Side-chain replacements in an antibody Fv against a DUF427 domain-containing protein

The target is a DUF427 domain-containing protein: MGNKNSRPSAKSGGASMKSASWNGATLASSDKTEVVEGNQYFPPESLKREYLEASTTTSTCPWKGQAHYYNLKVDGKVNKDAAFYYPQPKDAAKQIKDHVAFWKGVTVK

The starting Fv, numbered sequentially along each chain: VH: QVQLQESGAGLVKPSETLSLTCGVAGGSISGYSWSWIRQPPGKGLEWIGEIYPDGSTNYNPSLKSRVTISVDTSKSQFSLKLSSVTAADTAVYYCARVHYKHIDPGGFDYWGQGTLVTVSS VL: DIQMTQSPSILSASVGDRVTITCRASQSLTNSVAWYQQKPGKAPTLVIYDSSTLQSGVPSRFSGTESGTEFTLTISSLQPDDFATYYCQQTGGYPFTFGQGTKLEIK

Co-folded model of the target and the binder:
Amino acid sequence: MGNKNSRPSAKSGGASMKSASWNGATLASSDKTEVVEGNQYFPPESLKREYLEASTTTSTCPWKGQAHYYNLKVDGKVNKDAAFYYPQPKDAAKQIKDHVAFWKGVTVK
Amino acid sequence: QVQLQESGAGLVKPSETLSLTCGVAGGSISGYSWSWIRQPPGKGLEWIGEIYPDGSTNYNPSLKSRVTISVDTSKSQFSLKLSSVTAADTAVYYCARVHYKHIDPGGFDYWGQGTLVTVSS
Amino acid sequence: DIQMTQSPSILSASVGDRVTITCRASQSLTNSVAWYQQKPGKAPTLVIYDSSTLQSGVPSRFSGTESGTEFTLTISSLQPDDFATYYCQQTGGYPFTFGQGTKLEIK
């Protein structure tokens, strides 16, 4: 009953644990992801920030707002802009505020 | 599993409005973006526009003044209206789901079968 | 608008050949090109997205690459089922635009 103030999850399974991994490291693990457009968005508290490096890259989604990126760094290898999040999402995407999704070869299970 | 199906009149008179509906089955219409694309016979593809989950739209500037795209979530449908048609609007019209595996759209992962609309003078 | 110039317009090849279709964008794009296969009388089907990611269910003989403004679709060993018209599409800027198509004819 820990996080009563969390936004309701859109995922159908409710309790299903999801994890993201790359280059032998677990980047995030949570049962409270949000699913938008088929992407798993991990809550900010579930992130292993030792593997994340801020990126100056931004992009704009017409309905989610401006995306910001992290690089992944694992054992000296870098995956540029492989994680993204919305710090100030538009109203229709407010449930994923600060949640992080992964691409560019990151495995999400 | 997601299936899209276009429907509407296949023959439209010049100066009238072309009107099509896309039914979405086997998946949710909410939380995705949806597009219309057309292909004149024997020619290439042209993006018409799309509608986002917040109900806002983005239209090809070449068509913008004549295009309306809308969604009806209760019927699991979205629609296209193209006003003031001419023979140049004769094409196969496709509806499609926007593939958002990344921040930017990655293309269209599900397409309807397409419907030919002929503008006959 | 970002123009996509596709070459060749027609490509004739034999079963088993390695073939490459090229799209050139009017400006630099990153991870923003899709490739479609279209058979006569059918809707296009997604083959490659994000320039190099294979769509689920697409045979592994298909691959995509990018370098600055140049994007390629490669079929490593052409099969009879690959006879079709191929289109590239950029998704890096609005309006989305397509190349004019490459008709792949099997000799």

All structures and shifts in binding described here are computed predictions, and none has been checked by experiment.

The first design makes the replacement VH Y100->N in CDR-H3, where the tyrosine rests against target E37 and has a backbone hydrogen bond to target N39. The modelled interaction gets stronger, and this design becomes the incumbent. Asparagine keeps both contacts and adds a hydrogen bond to E37, while VL D50 comes to lie against target W103. A small amide probably suits the nearby carboxylate better than an aromatic ring does.

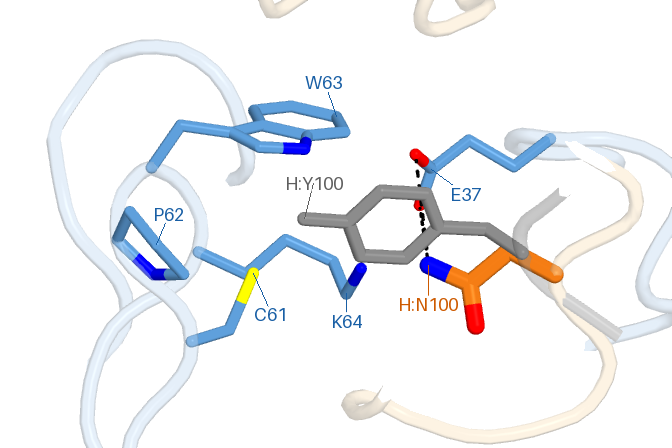
VH Y100->N near target E37, W63 and K64, with the old side chain gray, the new one orange and target residues blue. The close-ups each come from a single predicted structure, whose polar contacts are dashed; the text goes by what most predictions agree on, which may be fewer bonds.

VL D50->E lengthens the CDR-L2 acid that now meets target W103. The modelled interaction is about the same, so the incumbent stays. Glutamate lies against the same tryptophan, and its extra methylene seems to add nothing useful.

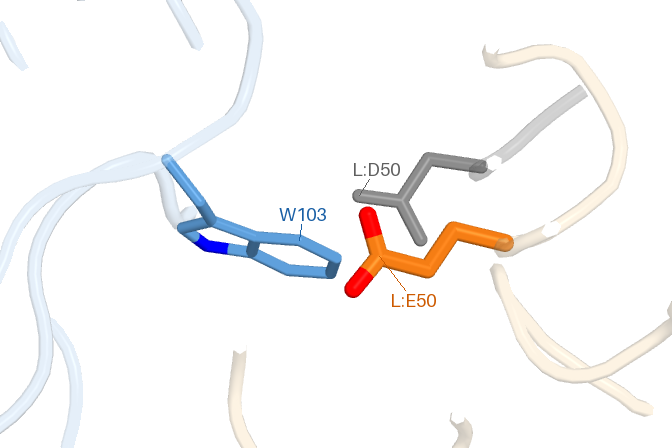
VL D50->E beside target W103.

VH N100->Y/K101->F exchanges the asparagine bonded to target E37 and N39, along with a lysine that only grazes target G38, N39, F102 and W103. The pair weakens the modelled interaction. Phenylalanine reaches W103 and tyrosine still meets E37, but the pose shifts, both hydrogen bonds at VH 100 disappear, and VL D50 leaves W103. The new aromatic contact apparently cannot repay these losses.

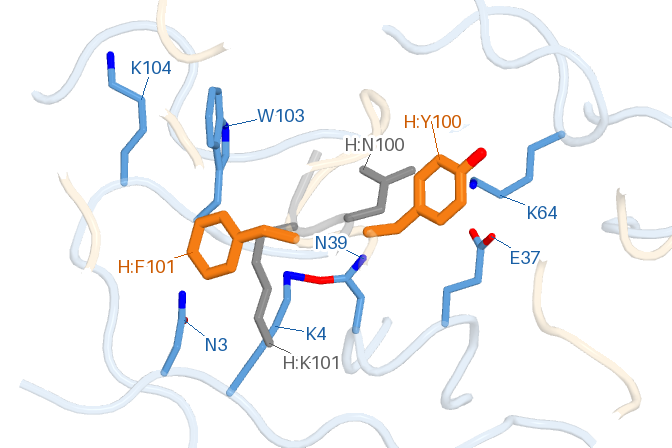
VH N100->Y/K101->F with target E37, N39, K64 and W103.

In VH I103->V/VL N31->V, the old CDR-H3 isoleucine sits against target A67 and Y86, and the CDR-L1 asparagine against target W103. Predicted strength hardly moves, and neither replacement is kept. In a shifted pose, VH V103 meets target Y69 and F84, while VL V31 has no lasting partner. One set of contacts may simply be traded for another of similar worth.

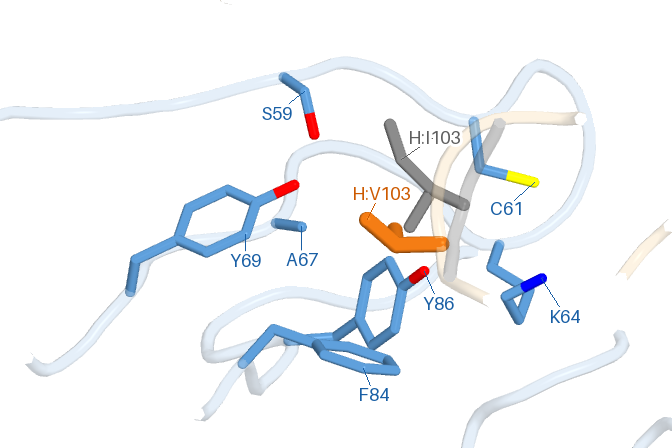
VH I103->V among target A67, Y69, F84 and Y86.

VH P53->V/D54->K alters CDR-H2, where proline leans on target W63 and aspartate brushes target W63 and A92. The modelled interaction gets much weaker. No reliable pose emerges, so contacts cannot explain the drop. Losing proline's backbone constraint and reversing the neighbouring charge are both possible causes.

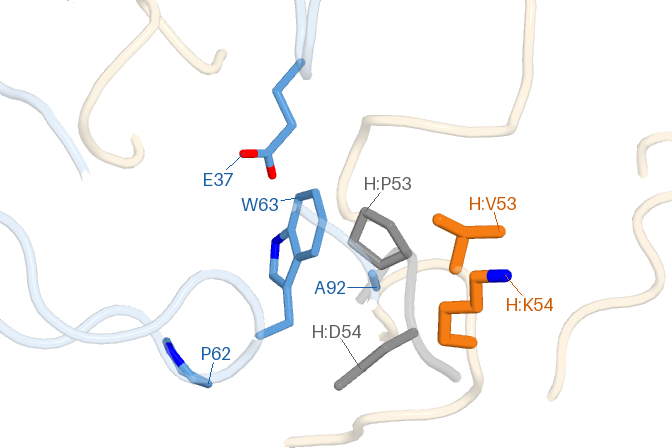
VH P53->V/D54->K laid onto the incumbent's pose, near target W63 and A92.

VH K101->N changes only the lysine that skims target G38, N39, F102 and W103. The result is a weaker modelled interaction. Asparagine makes similarly faint contact, with target E37, N39, K64 and W103. The contacts offer no clear reason, although lysine's length or charge may matter.

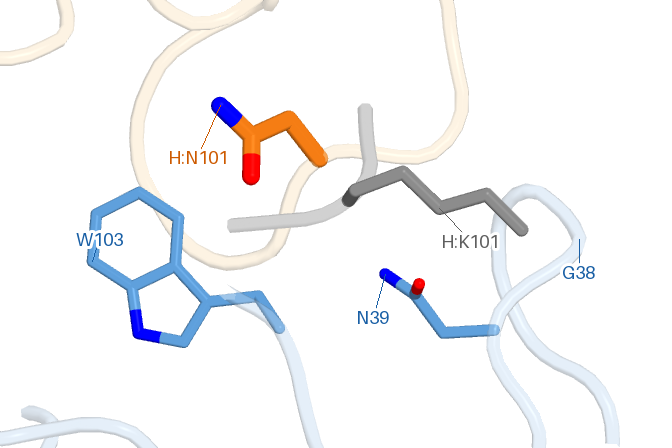
VH K101->N beside target G38, N39 and W103.

VH G31->L/P53->E replaces a CDR-H1 glycine at the edge of target E37 and the proline on target W63. The modelled interaction holds roughly level, leaving the incumbent in place. The Fv adopts a different pose, with leucine just reaching target E37 and G38 and glutamate finding no stable contact. This therefore says little about how either would fit the incumbent's arrangement.

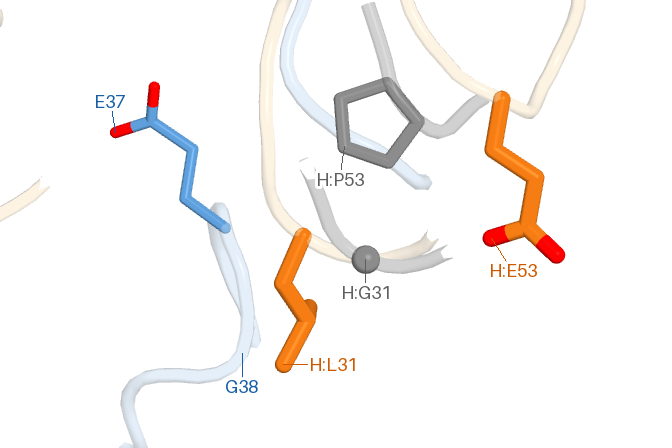
VH G31->L/P53->E near target E37 and G38, with the incumbent laid onto the new pose.

VH G31->N/P53->Y takes the same glycine near target E37 and proline on target W63 in another direction. Here the modelled interaction is far weaker, and the Fv cannot be placed with confidence. A bulky ring may fit poorly at VH 53, though its effect is not separable from the loss of glycine.

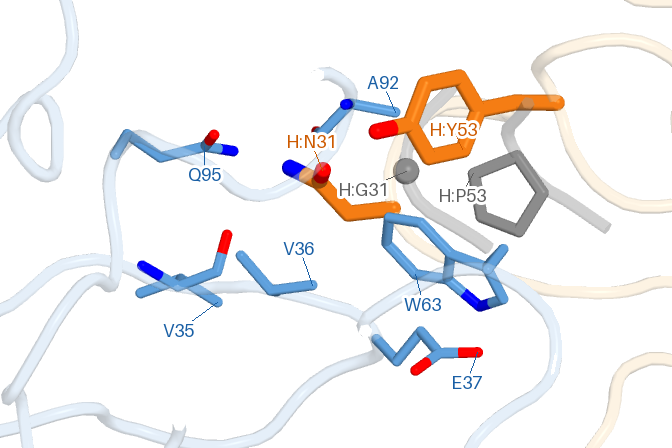
VH G31->N/P53->Y laid onto the incumbent's pose, near target E37, W63 and A92.

VH P53->F/H102->V removes the proline against target W63 and a CDR-H3 histidine nestled against target F84 and W103. The modelled interaction weakens sharply. With no dependable pose, the cause is uncertain: phenylalanine could crowd CDR-H2, and valine lacks the flat ring that histidine offers the target's aromatics.

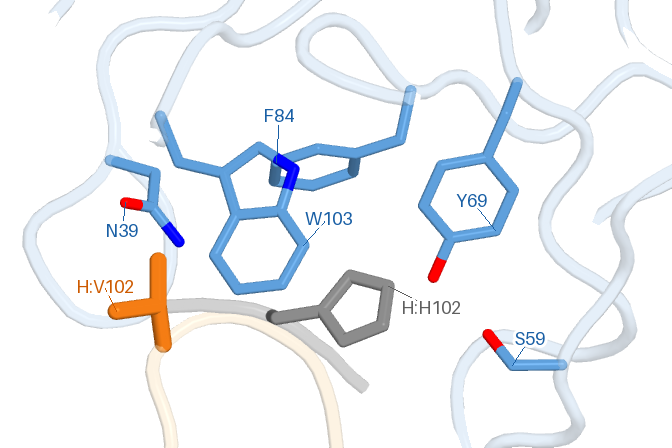
VH H102->V with target Y69, F84 and W103.

In VH S33->T/N100->R, both old residues hydrogen-bond to target E37, the serine from CDR-H1, and the asparagine also has its backbone bond to target N39. The modelled interaction gets stronger, and both replacements pass into a new incumbent. Threonine preserves the bond to E37, while arginine hydrogen-bonds to N39. A positive charge near E37 may help, as may threonine's more restricted side chain, but their shares are not separated.

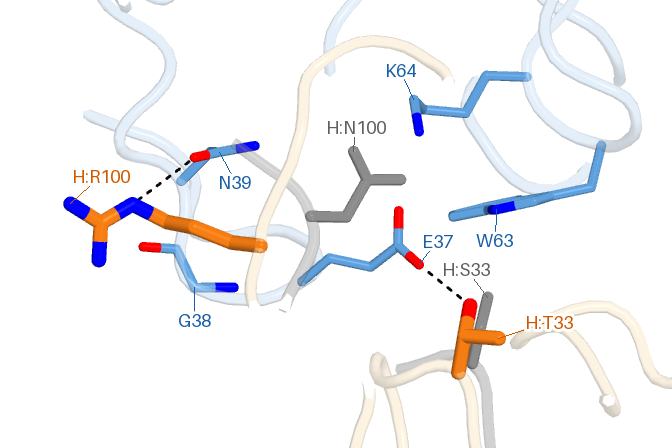
VH S33->T/N100->R with target E37, G38, N39 and W63.

VH R100->Y/K101->S replaces two residues that hydrogen-bond to target N39, the lysine through its backbone. A much weaker modelled interaction follows. Tyrosine lies against target E37 and hydrogen-bonds to it, while serine only brushes target N39, F102 and W103. Losing the bonds to N39 and both positive charges probably outweighs the new bond.

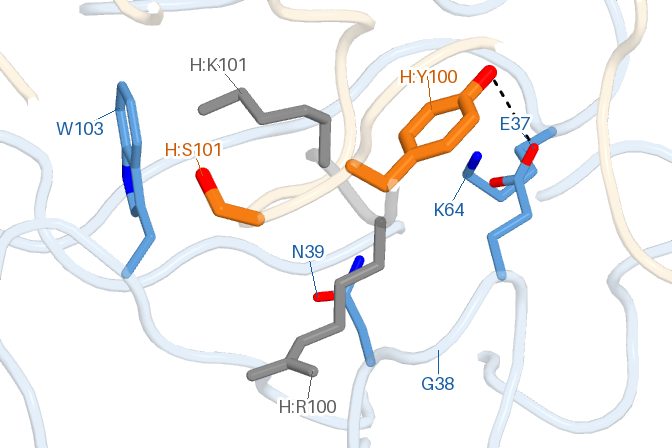
VH R100->Y/K101->S near target E37, N39 and W103.

VH P53->F is next made alone, at a proline that in this incumbent touches both target E37 and W63. The modelled interaction becomes far weaker, with no trustworthy pose. This replacement is thus enough to do the damage, plausibly because the ring is too large or the loop depends on proline for its shape.

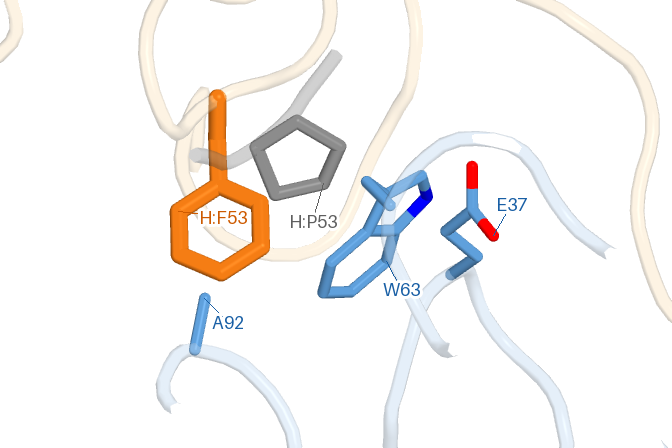
VH P53->F laid onto the incumbent's pose, beside target E37, W63 and A92.

VH P53->V/R100->D changes that proline on target E37 and W63 together with the arginine bonded to target N39. This greatly weakens the modelled interaction. The Fv sits differently, with valine lacking a consistent partner and aspartate only just reaching target M1. Repulsion between aspartate and E37 could disfavor the former pose, though the lost proline may also contribute.

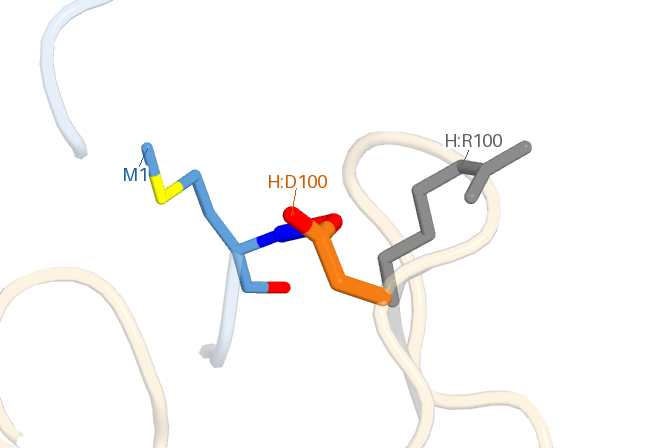
VH R100->D near target M1, with the incumbent laid onto the new pose.

VH R100->Y replaces just the arginine that bonds to target N39. The modelled interaction gets weaker. Tyrosine rests on target E37 without that bond, suggesting that polar contacts count for more here than aromatic bulk. The drop is smaller than with VH R100->Y/K101->S, so the serine appears costly in that setting.

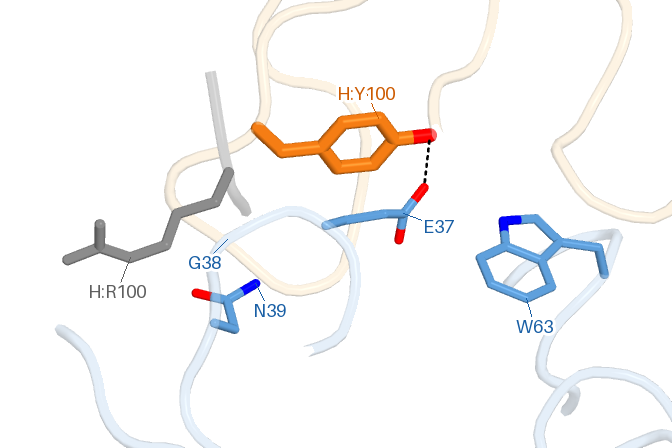
VH R100->Y with target E37, G38, N39 and W63.

VH P53->V/K101->L puts aliphatic side chains in place of the proline on target E37 and W63 and the lysine whose backbone bonds to target N39. The modelled interaction comes out weaker. All those contacts survive, and VH R100 even gains a backbone bond to N39, so contacts do not account for the result. Loop rigidity or charge may be responsible.

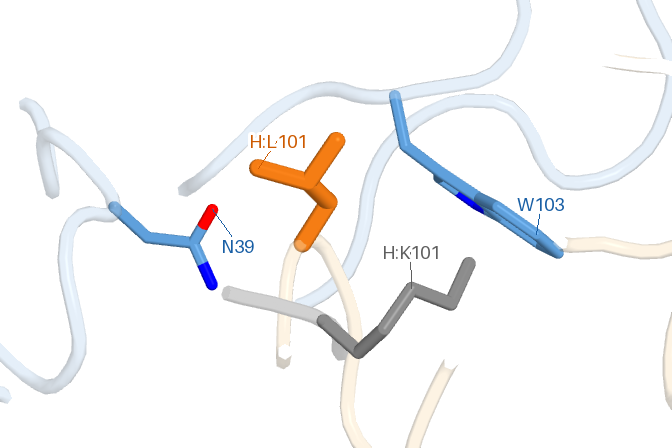
VH K101->L beside target N39 and W103.

VH K101->S/I103->D replaces the same lysine, with its backbone bond to target N39, and the isoleucine now lying against target S59, T60 and A67. The modelled interaction gets much stronger, making this the incumbent. Aspartate hydrogen-bonds to target S59, Y86 and the backbone of T60, and fits against S59, C61, A67 and Y86. Serine merely grazes target N39 and W103. Elsewhere, VH D54 settles against target A92 and VH R100 gains a backbone bond to N39. The likeliest explanation is that a carboxylate satisfies hydrogen-bond donors that isoleucine cannot, although neither replacement is tested alone.

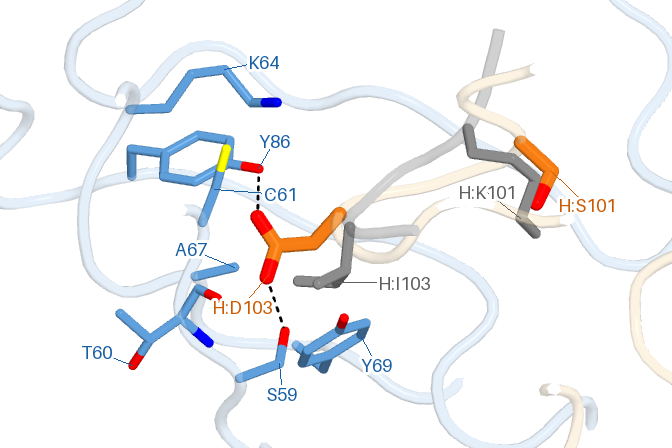
VH K101->S/I103->D with target S59, T60, C61, A67 and Y86.

This incumbent is the best design overall. It carries VH S33->T/Y100->R/K101->S/I103->D with VL unchanged, has a confidently modelled interface, and is predicted to bind much more strongly than the starting Fv.

Its sequence is: VH: QVQLQESGAGLVKPSETLSLTCGVAGGSISGYTWSWIRQPPGKGLEWIGEIYPDGSTNYNPSLKSRVTISVDTSKSQFSLKLSSVTAADTAVYYCARVHRSHDDPGGFDYWGQGTLVTVSS VL: DIQMTQSPSILSASVGDRVTITCRASQSLTNSVAWYQQKPGKAPTLVIYDSSTLQSGVPSRFSGTESGTEFTLTISSLQPDDFATYYCQQTGGYPFTFGQGTKLEIK

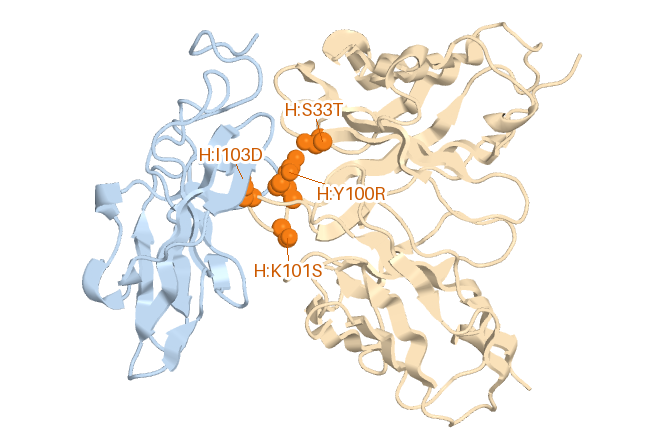
The whole final complex, with the target pale blue, the Fv pale orange and the side chains of VH S33->T/Y100->R/K101->S/I103->D as orange spheres.

The predictions favor a binder that gives target E37 and N39 polar partners. E37 takes hydrogen bonds from the hydroxyl of VH T33 and the backbone of VH G31, with VH Y32 alongside. At VH 100, asparagine or arginine does better than tyrosine. In the final model, arginine forms a salt bridge with E37 and a backbone bond to N39, despite the like charge of target K64 nearby. At VH 103, the favored design offers a short carboxylate to target S59, T60 and Y86.

Much of the remaining interface rests on rings. VH Y52 and P53 cover target W63, VH Y52 and VL Y94 meet target P62, and VH H102 lies among target Y69, F84 and W103, with VL N31 and D50 also against W103. The predictions favor keeping proline at VH 53 and especially avoiding aromatics there. They also argue against tyrosine at VH 100 and, on the evidence of paired replacements only, against aspartate at VH 100, lysine at VH 54 and valine at VH 102. VH 101 deserves care despite its light side-chain contacts, since the only design that gains predicted strength while giving up its lysine also brings in aspartate at VH 103.